Interviewer: The target is a PRTase associated wHTH domain-containing protein, with this sequence: MACVNPDGTLTPSALTVLKAVQQAPQKAEVLAESVGLPLFRVRSSLRELREAGLLSETDGMYAITPQGEEALKKQS

The starting design is an 84-residue minibinder: GPILTRETFREAVADFHRSHRKILNGEPGSEDDLLDIKAIFADFRDNGIALPSFVNVETLTMRQLIRHRREIDRFYRRLLRMLQ

Folding the sequences together gives this model.
């Protein structure tokens, strides 16, 4: 499932995941539990958000980037 | 884990197949593919789907995914039948 719509806006699930990462840097397993989505979906969303530059990842820990913060402000 | 809907189940099945094919083909990013497959197996197990007997999600290795490809292919075809 794509995290970014053709018009460049974030899908609802991508927004949910990005907001959760904004609250605290975290591993995919914890994020999945906190947002109530299947782990495979959260991993897919995290990968797409990272590739879009909205998240960074180090050793399985995901953190929001300045671009991700801005995307949340514009779309929410 | 959360209950898989028909749509998320279909997505999981497609992702599972794609990741396994990438591992078999030796494509770059195999460790992420292994982690994705482990996540899908965990979600399947949590939804009452019987996994291949060699699978222990916590200890699953890349070599097992390659070695047991016929059993995984049978599992994949079983998943496709569940979608029909």
């Amino acid at each position: 499932m794509a995290c970014v719509n053709p018009d460049g806006t974030l899908t609802p699930s991508a927004l949910t995941v990005l907001k959760a990462v904004q609250q605290a840097p975290q591993k995919a397993e914890v994020l999945a539990e906190s947002v109530g989505l299947p782990l495979f979906r959260v991993r897919s969303s995290l990968r797409e958000l990272r590739e879009a530059g909205l998240l960074s990842e180090t050793d399985g820990m995901y953190a929001i980037t300045p671009q991700g913060e801005e995307a949340l402000k514009k779309q929410s | 884990g959360p209950i898989l809907t028909r749509e998320t189940f279909r997505e999981a099945v497609a992702d599972f197949h794609r990741s396994h094919r990438k591992i078999l083909n030796g494509e770059p990013g195999s460790e992420d593919d292994l982690l994705d497959i482990k996540a899908i197996f965990a979600d399947f197990r949590d939804n009452g789907i019987a996994l291949p007997s060699f699978v222990n999600v916590e200890t699953l290795t890349m070599r097992q995914l390659i070695r047991h490809r016929r059993e995984i292919d049978r599992f994949y075809r079983r998943l496709l039948r569940m979608l029909q």

Where do they meet?

Designer: The binder's first two helices surround the target's Phe40, while its opening loop lies against the target's Gly36, Leu37 and Pro38. Acidic binder residues pair with the target's Arg41, Arg43 and Arg47. All structures and outcomes here are computed, not measured.

Interviewer: What does Thr8→Met + Ala12→Met do in the binder's first helix?

Designer: It gives a far poorer predicted binder. Originally Thr8 grazes the target's Phe40 and Arg41, and Ala12 rests against that Phe40 ring. With both methionines, no reliable binding arrangement emerges. Crowding is plausible, but neither mutation can be singled out.

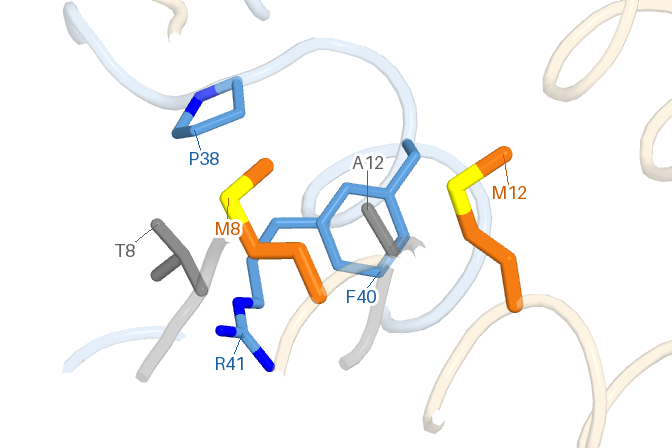
Thr8→Met + Ala12→Met, with old side chains in gray, new ones in orange, and the target's Pro38, Phe40 and Arg41 in blue. In every panel, a dashed line is a polar contact in that particular model; some don't hold up in repeat predictions, and the text doesn't count them.

Interviewer: And Ala12→Ser alone?

Designer: That is computed to be strongly unfavorable. Alanine's methyl group meets the target's Phe40, whereas the serine variant cannot be placed with confidence. A hydroxyl may be costly to bury in a tight, nonpolar spot.

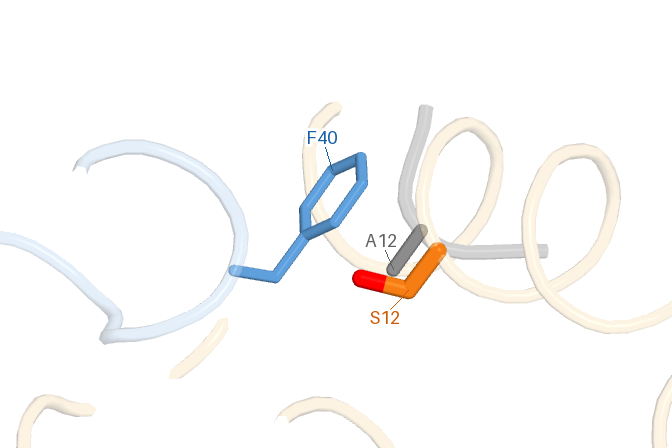
Ala12→Ser beside the target's Phe40.

Interviewer: What about Leu35→Tyr, in the second helix?

Designer: The modelled interface deteriorates sharply. Leucine lies against the target's Arg43, and with tyrosine the docking becomes uncertain, perhaps because the rigid ring fits that space badly. The starting sequence remains the working design.

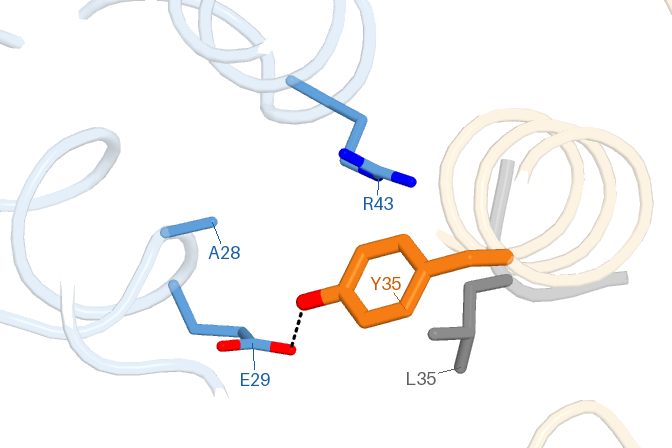
Leu35→Tyr with the target's Ala28, Glu29 and Arg43.

Interviewer: How does Pro2→Val fare in the opening loop?

Designer: It makes a better predicted binder and becomes the working design. Valine touches the target's Gly36, Leu37 and Pro38 just as proline does, so the contacts alone don't explain the gain.

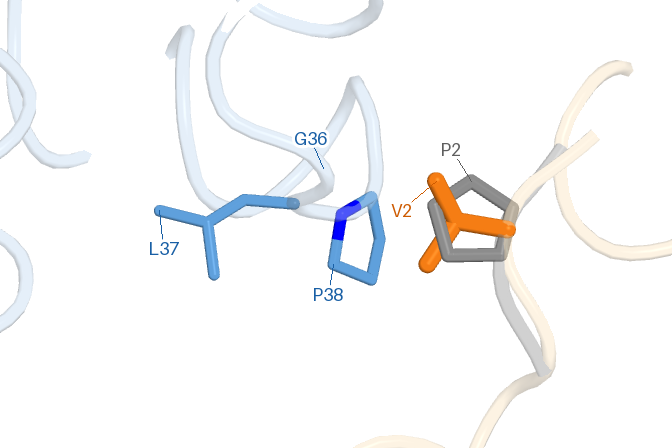
Pro2→Val with the target's Gly36, Leu37 and Pro38.

Interviewer: From there, what of Val2→Ile + Ile40→Trp?

Designer: The pair is far inferior by the score. Ile2 keeps the same loop contacts, and Trp40, on the second helix, still meets the target's Phe40. However, the binder's Ala39 loses that ring, even as its Asp32 gains a salt bridge to the target's Arg50. Tryptophan's bulk may disturb the packing, though its effect isn't isolated.

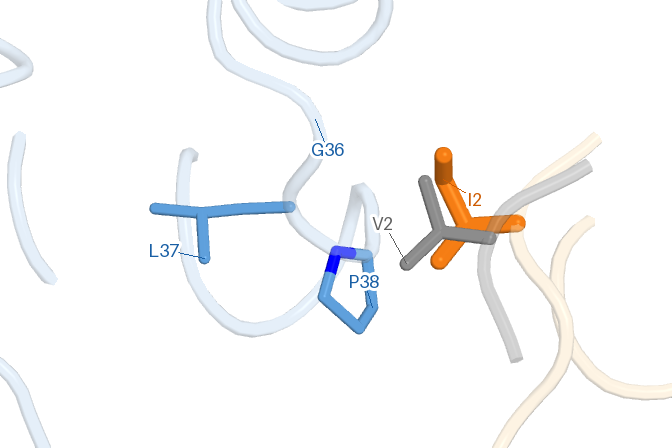
Val2→Ile with the target's Gly36, Leu37 and Pro38.

Interviewer: What happens with Asp15→Leu, in the first helix?

Designer: The modelled interface improves, and Leu15 joins the working design. Aspartate hardly reaches the target's Phe40, while leucine settles against it, probably because a hydrocarbon suits the ring better than a charge does. The binder's Thr8 now packs there too, and its Asp32 forms salt bridges with the target's Arg43 and Arg47.

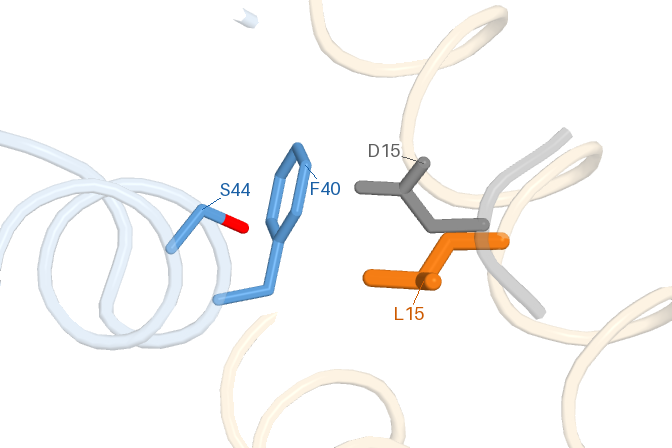
Asp15→Leu with the target's Phe40 and Ser44.

Interviewer: And Ala12→Tyr?

Designer: This variant is a much poorer predicted binder. Alanine's close fit against the target's Phe40 gives way to no dependable complex, which suggests there is no room for a second ring.

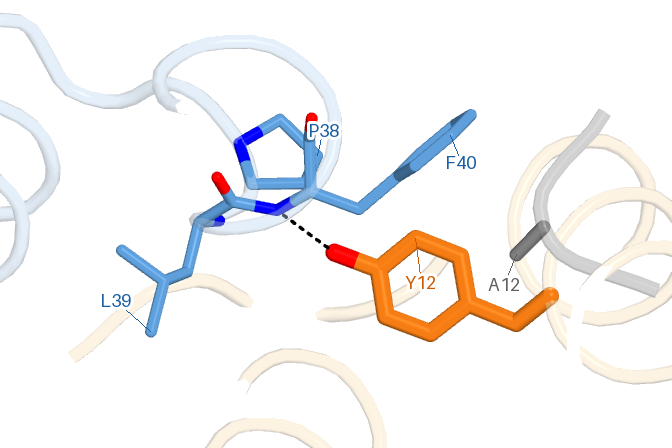
Ala12→Tyr with the target's Pro38, Leu39 and Phe40.

Interviewer: What does His17→Tyr do?

Designer: The score is essentially unchanged, so histidine stays. Although this position is on the first helix, neither side chain makes lasting contact with the target.

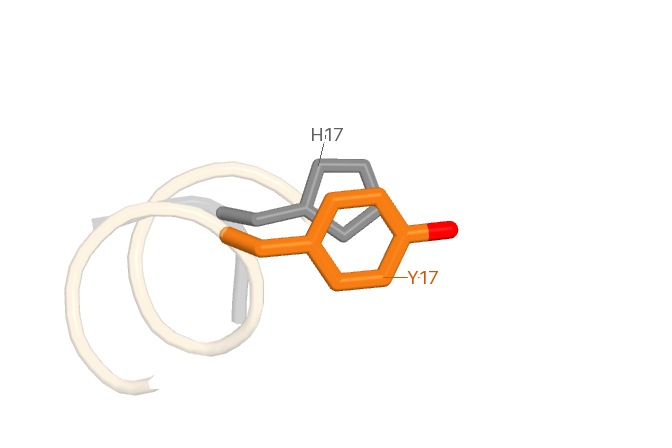
His17→Tyr, with no target residue near enough to draw.

Interviewer: How about Ala12→Gly?

Designer: It is computed to be about neutral, and the working design keeps alanine. Glycine only brushes the target's Phe40. The binder's Thr8 and Glu11 lose their packing on that ring while its Asp43 gains some, so the changes may offset each other.

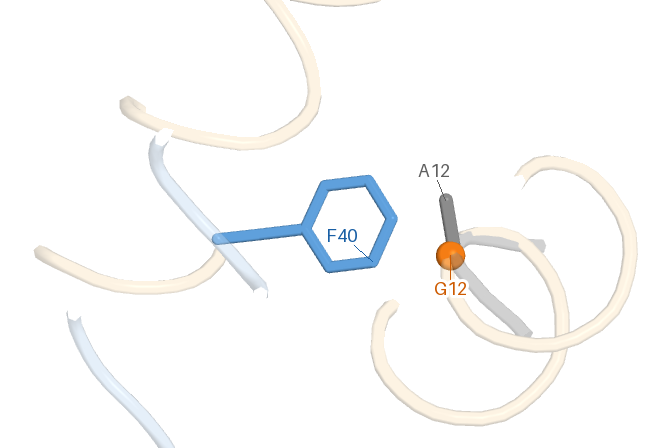
Ala12→Gly beside the target's Phe40.

Interviewer: And Ala12→Val + Leu35→Tyr?

Designer: The modelled interface deteriorates severely. The original residues touch the target's Phe40 and Arg43 respectively, but the variant finds no convincing placement. Tyr35 alone is already damaging in the starting design, so valine's share is unclear.

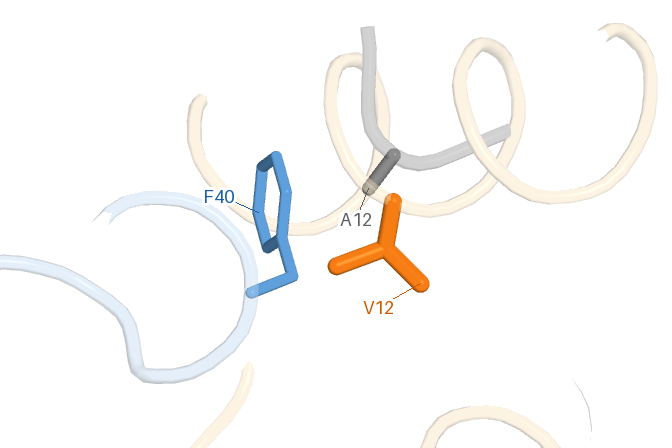
Ala12→Val beside the target's Phe40.

Interviewer: What comes of Ala12→Gly + Asp43→Ala?

Designer: This pair is superior by the score, and both mutations enter the working design. Asp43, on the binder's second helix, touches the target's Pro38 and Leu39 and hydrogen-bonds to the backbone of its Leu39 and Phe40. Alanine trades all that for packing against Phe40, which Gly12 only skims. The binder's Leu4 gains contact with the ring as its Glu11 loses it, and its Asp32 swaps a salt bridge to the target's Arg47 for a backbone hydrogen bond with Arg43.

Since Gly12 alone is neutral, Ala43 probably drives the gain, possibly with glycine's help. A nonpolar contact can outweigh hydrogen bonds that require stripping water from a charge.

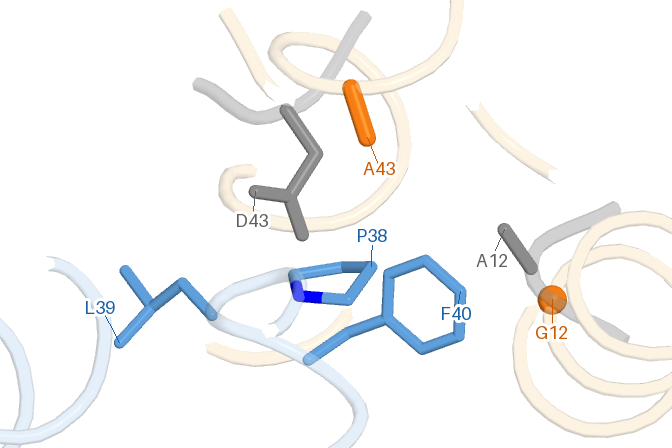
Ala12→Gly + Asp43→Ala with the target's Pro38, Leu39 and Phe40.

Interviewer: What about Asp36→Glu, in the second helix?

Designer: It is computed to be unfavorable. Aspartate bridges the target's Arg43 and Arg47, but the longer glutamate holds only Arg47. The binder's Lys22 also comes near that arginine's like charge, and its Val2 and Thr8 lose packing on the target's Leu37 and Phe40. The binder's Asp32 gains contacts with the target's Arg47 and Arg50 but loses its backbone hydrogen bond. Reach seems to matter as well as charge.

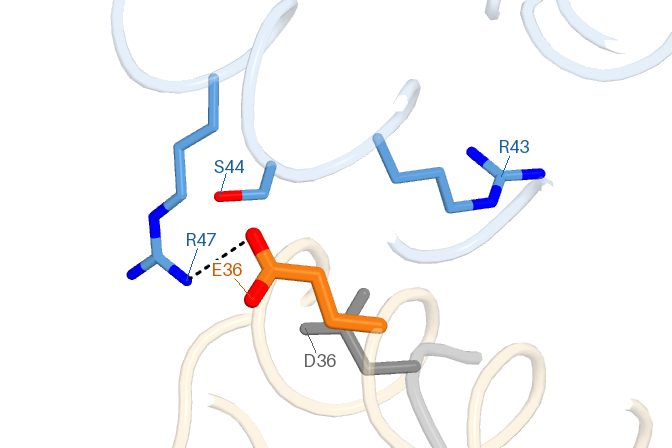
Asp36→Glu with the target's Arg43, Ser44 and Arg47.

Interviewer: And Glu11→Trp + Arg18→Phe, in the first helix?

Designer: The result is a far poorer predicted binder, with no trustworthy bound arrangement. In the working design, Glu11 touches the target's Met1 and pairs with its Arg41, while Arg18 just grazes Met1. Losing the salt bridge may matter, but the two mutations can't be separated.

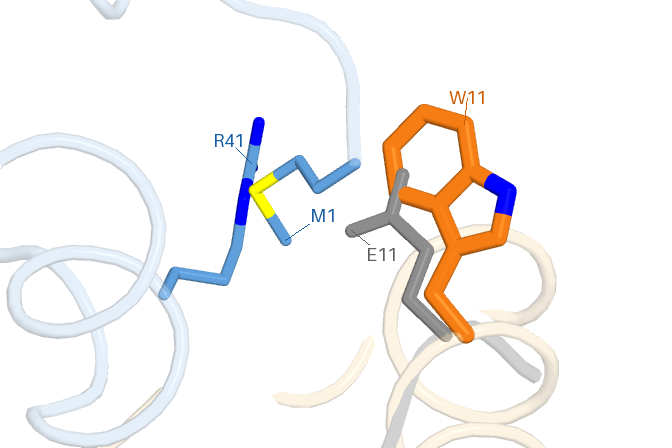
Glu11→Trp laid onto the earlier design's pose, with the target's Met1 and Arg41.

Interviewer: How does Asp36→Val fare?

Designer: It is far inferior by the score, and the binder's placement becomes uncertain. Valine cannot form aspartate's salt bridges to the target's Arg43 and Arg47, which suggests they anchor this helix.

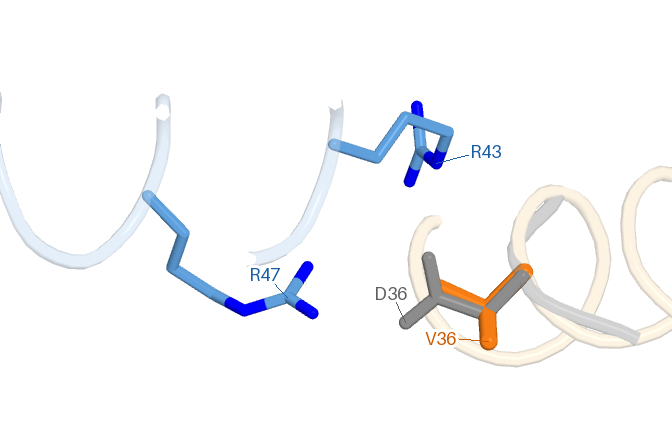
Asp36→Val laid onto the earlier design's pose, with the target's Arg43 and Arg47.

Interviewer: What of Gly12→Ala + Ile40→Trp?

Designer: The modelled interface deteriorates greatly. Ile40 packs against the target's Phe40 with Gly12 at the ring's fringe, whereas the variant has no well-defined fit. Alanine is tolerated in earlier designs and Trp40 appears in another poor pair, so suspicion falls on tryptophan, without proof.

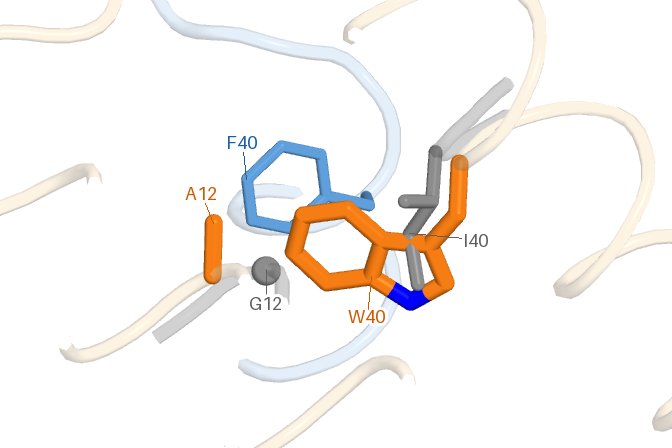
Gly12→Ala + Ile40→Trp laid onto the earlier design's pose, with the target's Phe40.

Interviewer: And Gly12→Ile + Asp32→Glu?

Designer: Together they are computed to be highly unfavorable, leaving no credible docking. Isoleucine may crowd the target's Phe40 where glycine leaves room. On the second helix, glutamate may upset Asp32's salt bridge and backbone hydrogen bond with the target's Arg43. Either or both could be responsible.

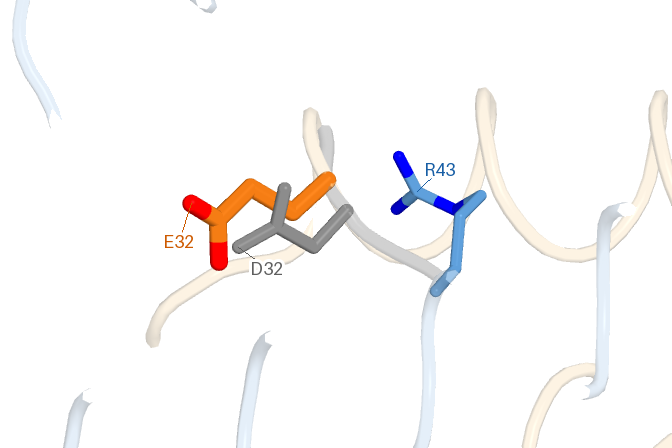
Asp32→Glu laid onto the earlier design's pose, with the target's Arg43.

Interviewer: Which design ranks highest overall?

Designer: The one carrying Pro2→Val + Ala12→Gly + Asp15→Leu + Asp43→Ala. It is a far better predicted binder than the start, with a confidently modelled interface: GVILTRETFREGVALFHRSHRKILNGEPGSEDDLLDIKAIFAAFRDNGIALPSFVNVETLTMRQLIRHRREIDRFYRRLLRMLQ

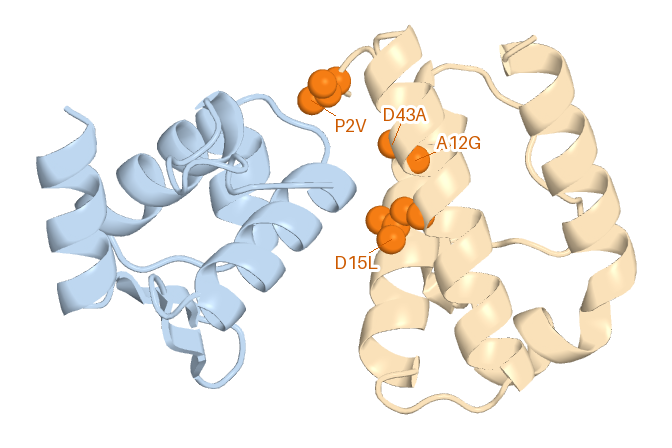
The whole final complex, with the target in pale blue, the binder in pale orange and the side chains that differ from the start as orange spheres.

Interviewer: So what does this target want from a binder?

Designer: The predictions favor a nonpolar pocket around the target's Phe40, built from the binder's Leu4, Thr8, Leu15, Ala39, Ile40 and Ala43. Binder position 12 does best with glycine or alanine, and valine at position 2 suits the target's loop. Around that core, they favor the binder's Glu11 facing the target's Arg41, its Asp32 and Leu35 against Arg43, and its short Asp36 bridging Arg43 and Arg47.

On the binder, they disfavor anything larger than alanine at 12, aspartate at 15 and probably 43, tyrosine at 35, and a longer or uncharged residue at 36. Tryptophan at 40 also looks risky, though that evidence comes only from paired mutations.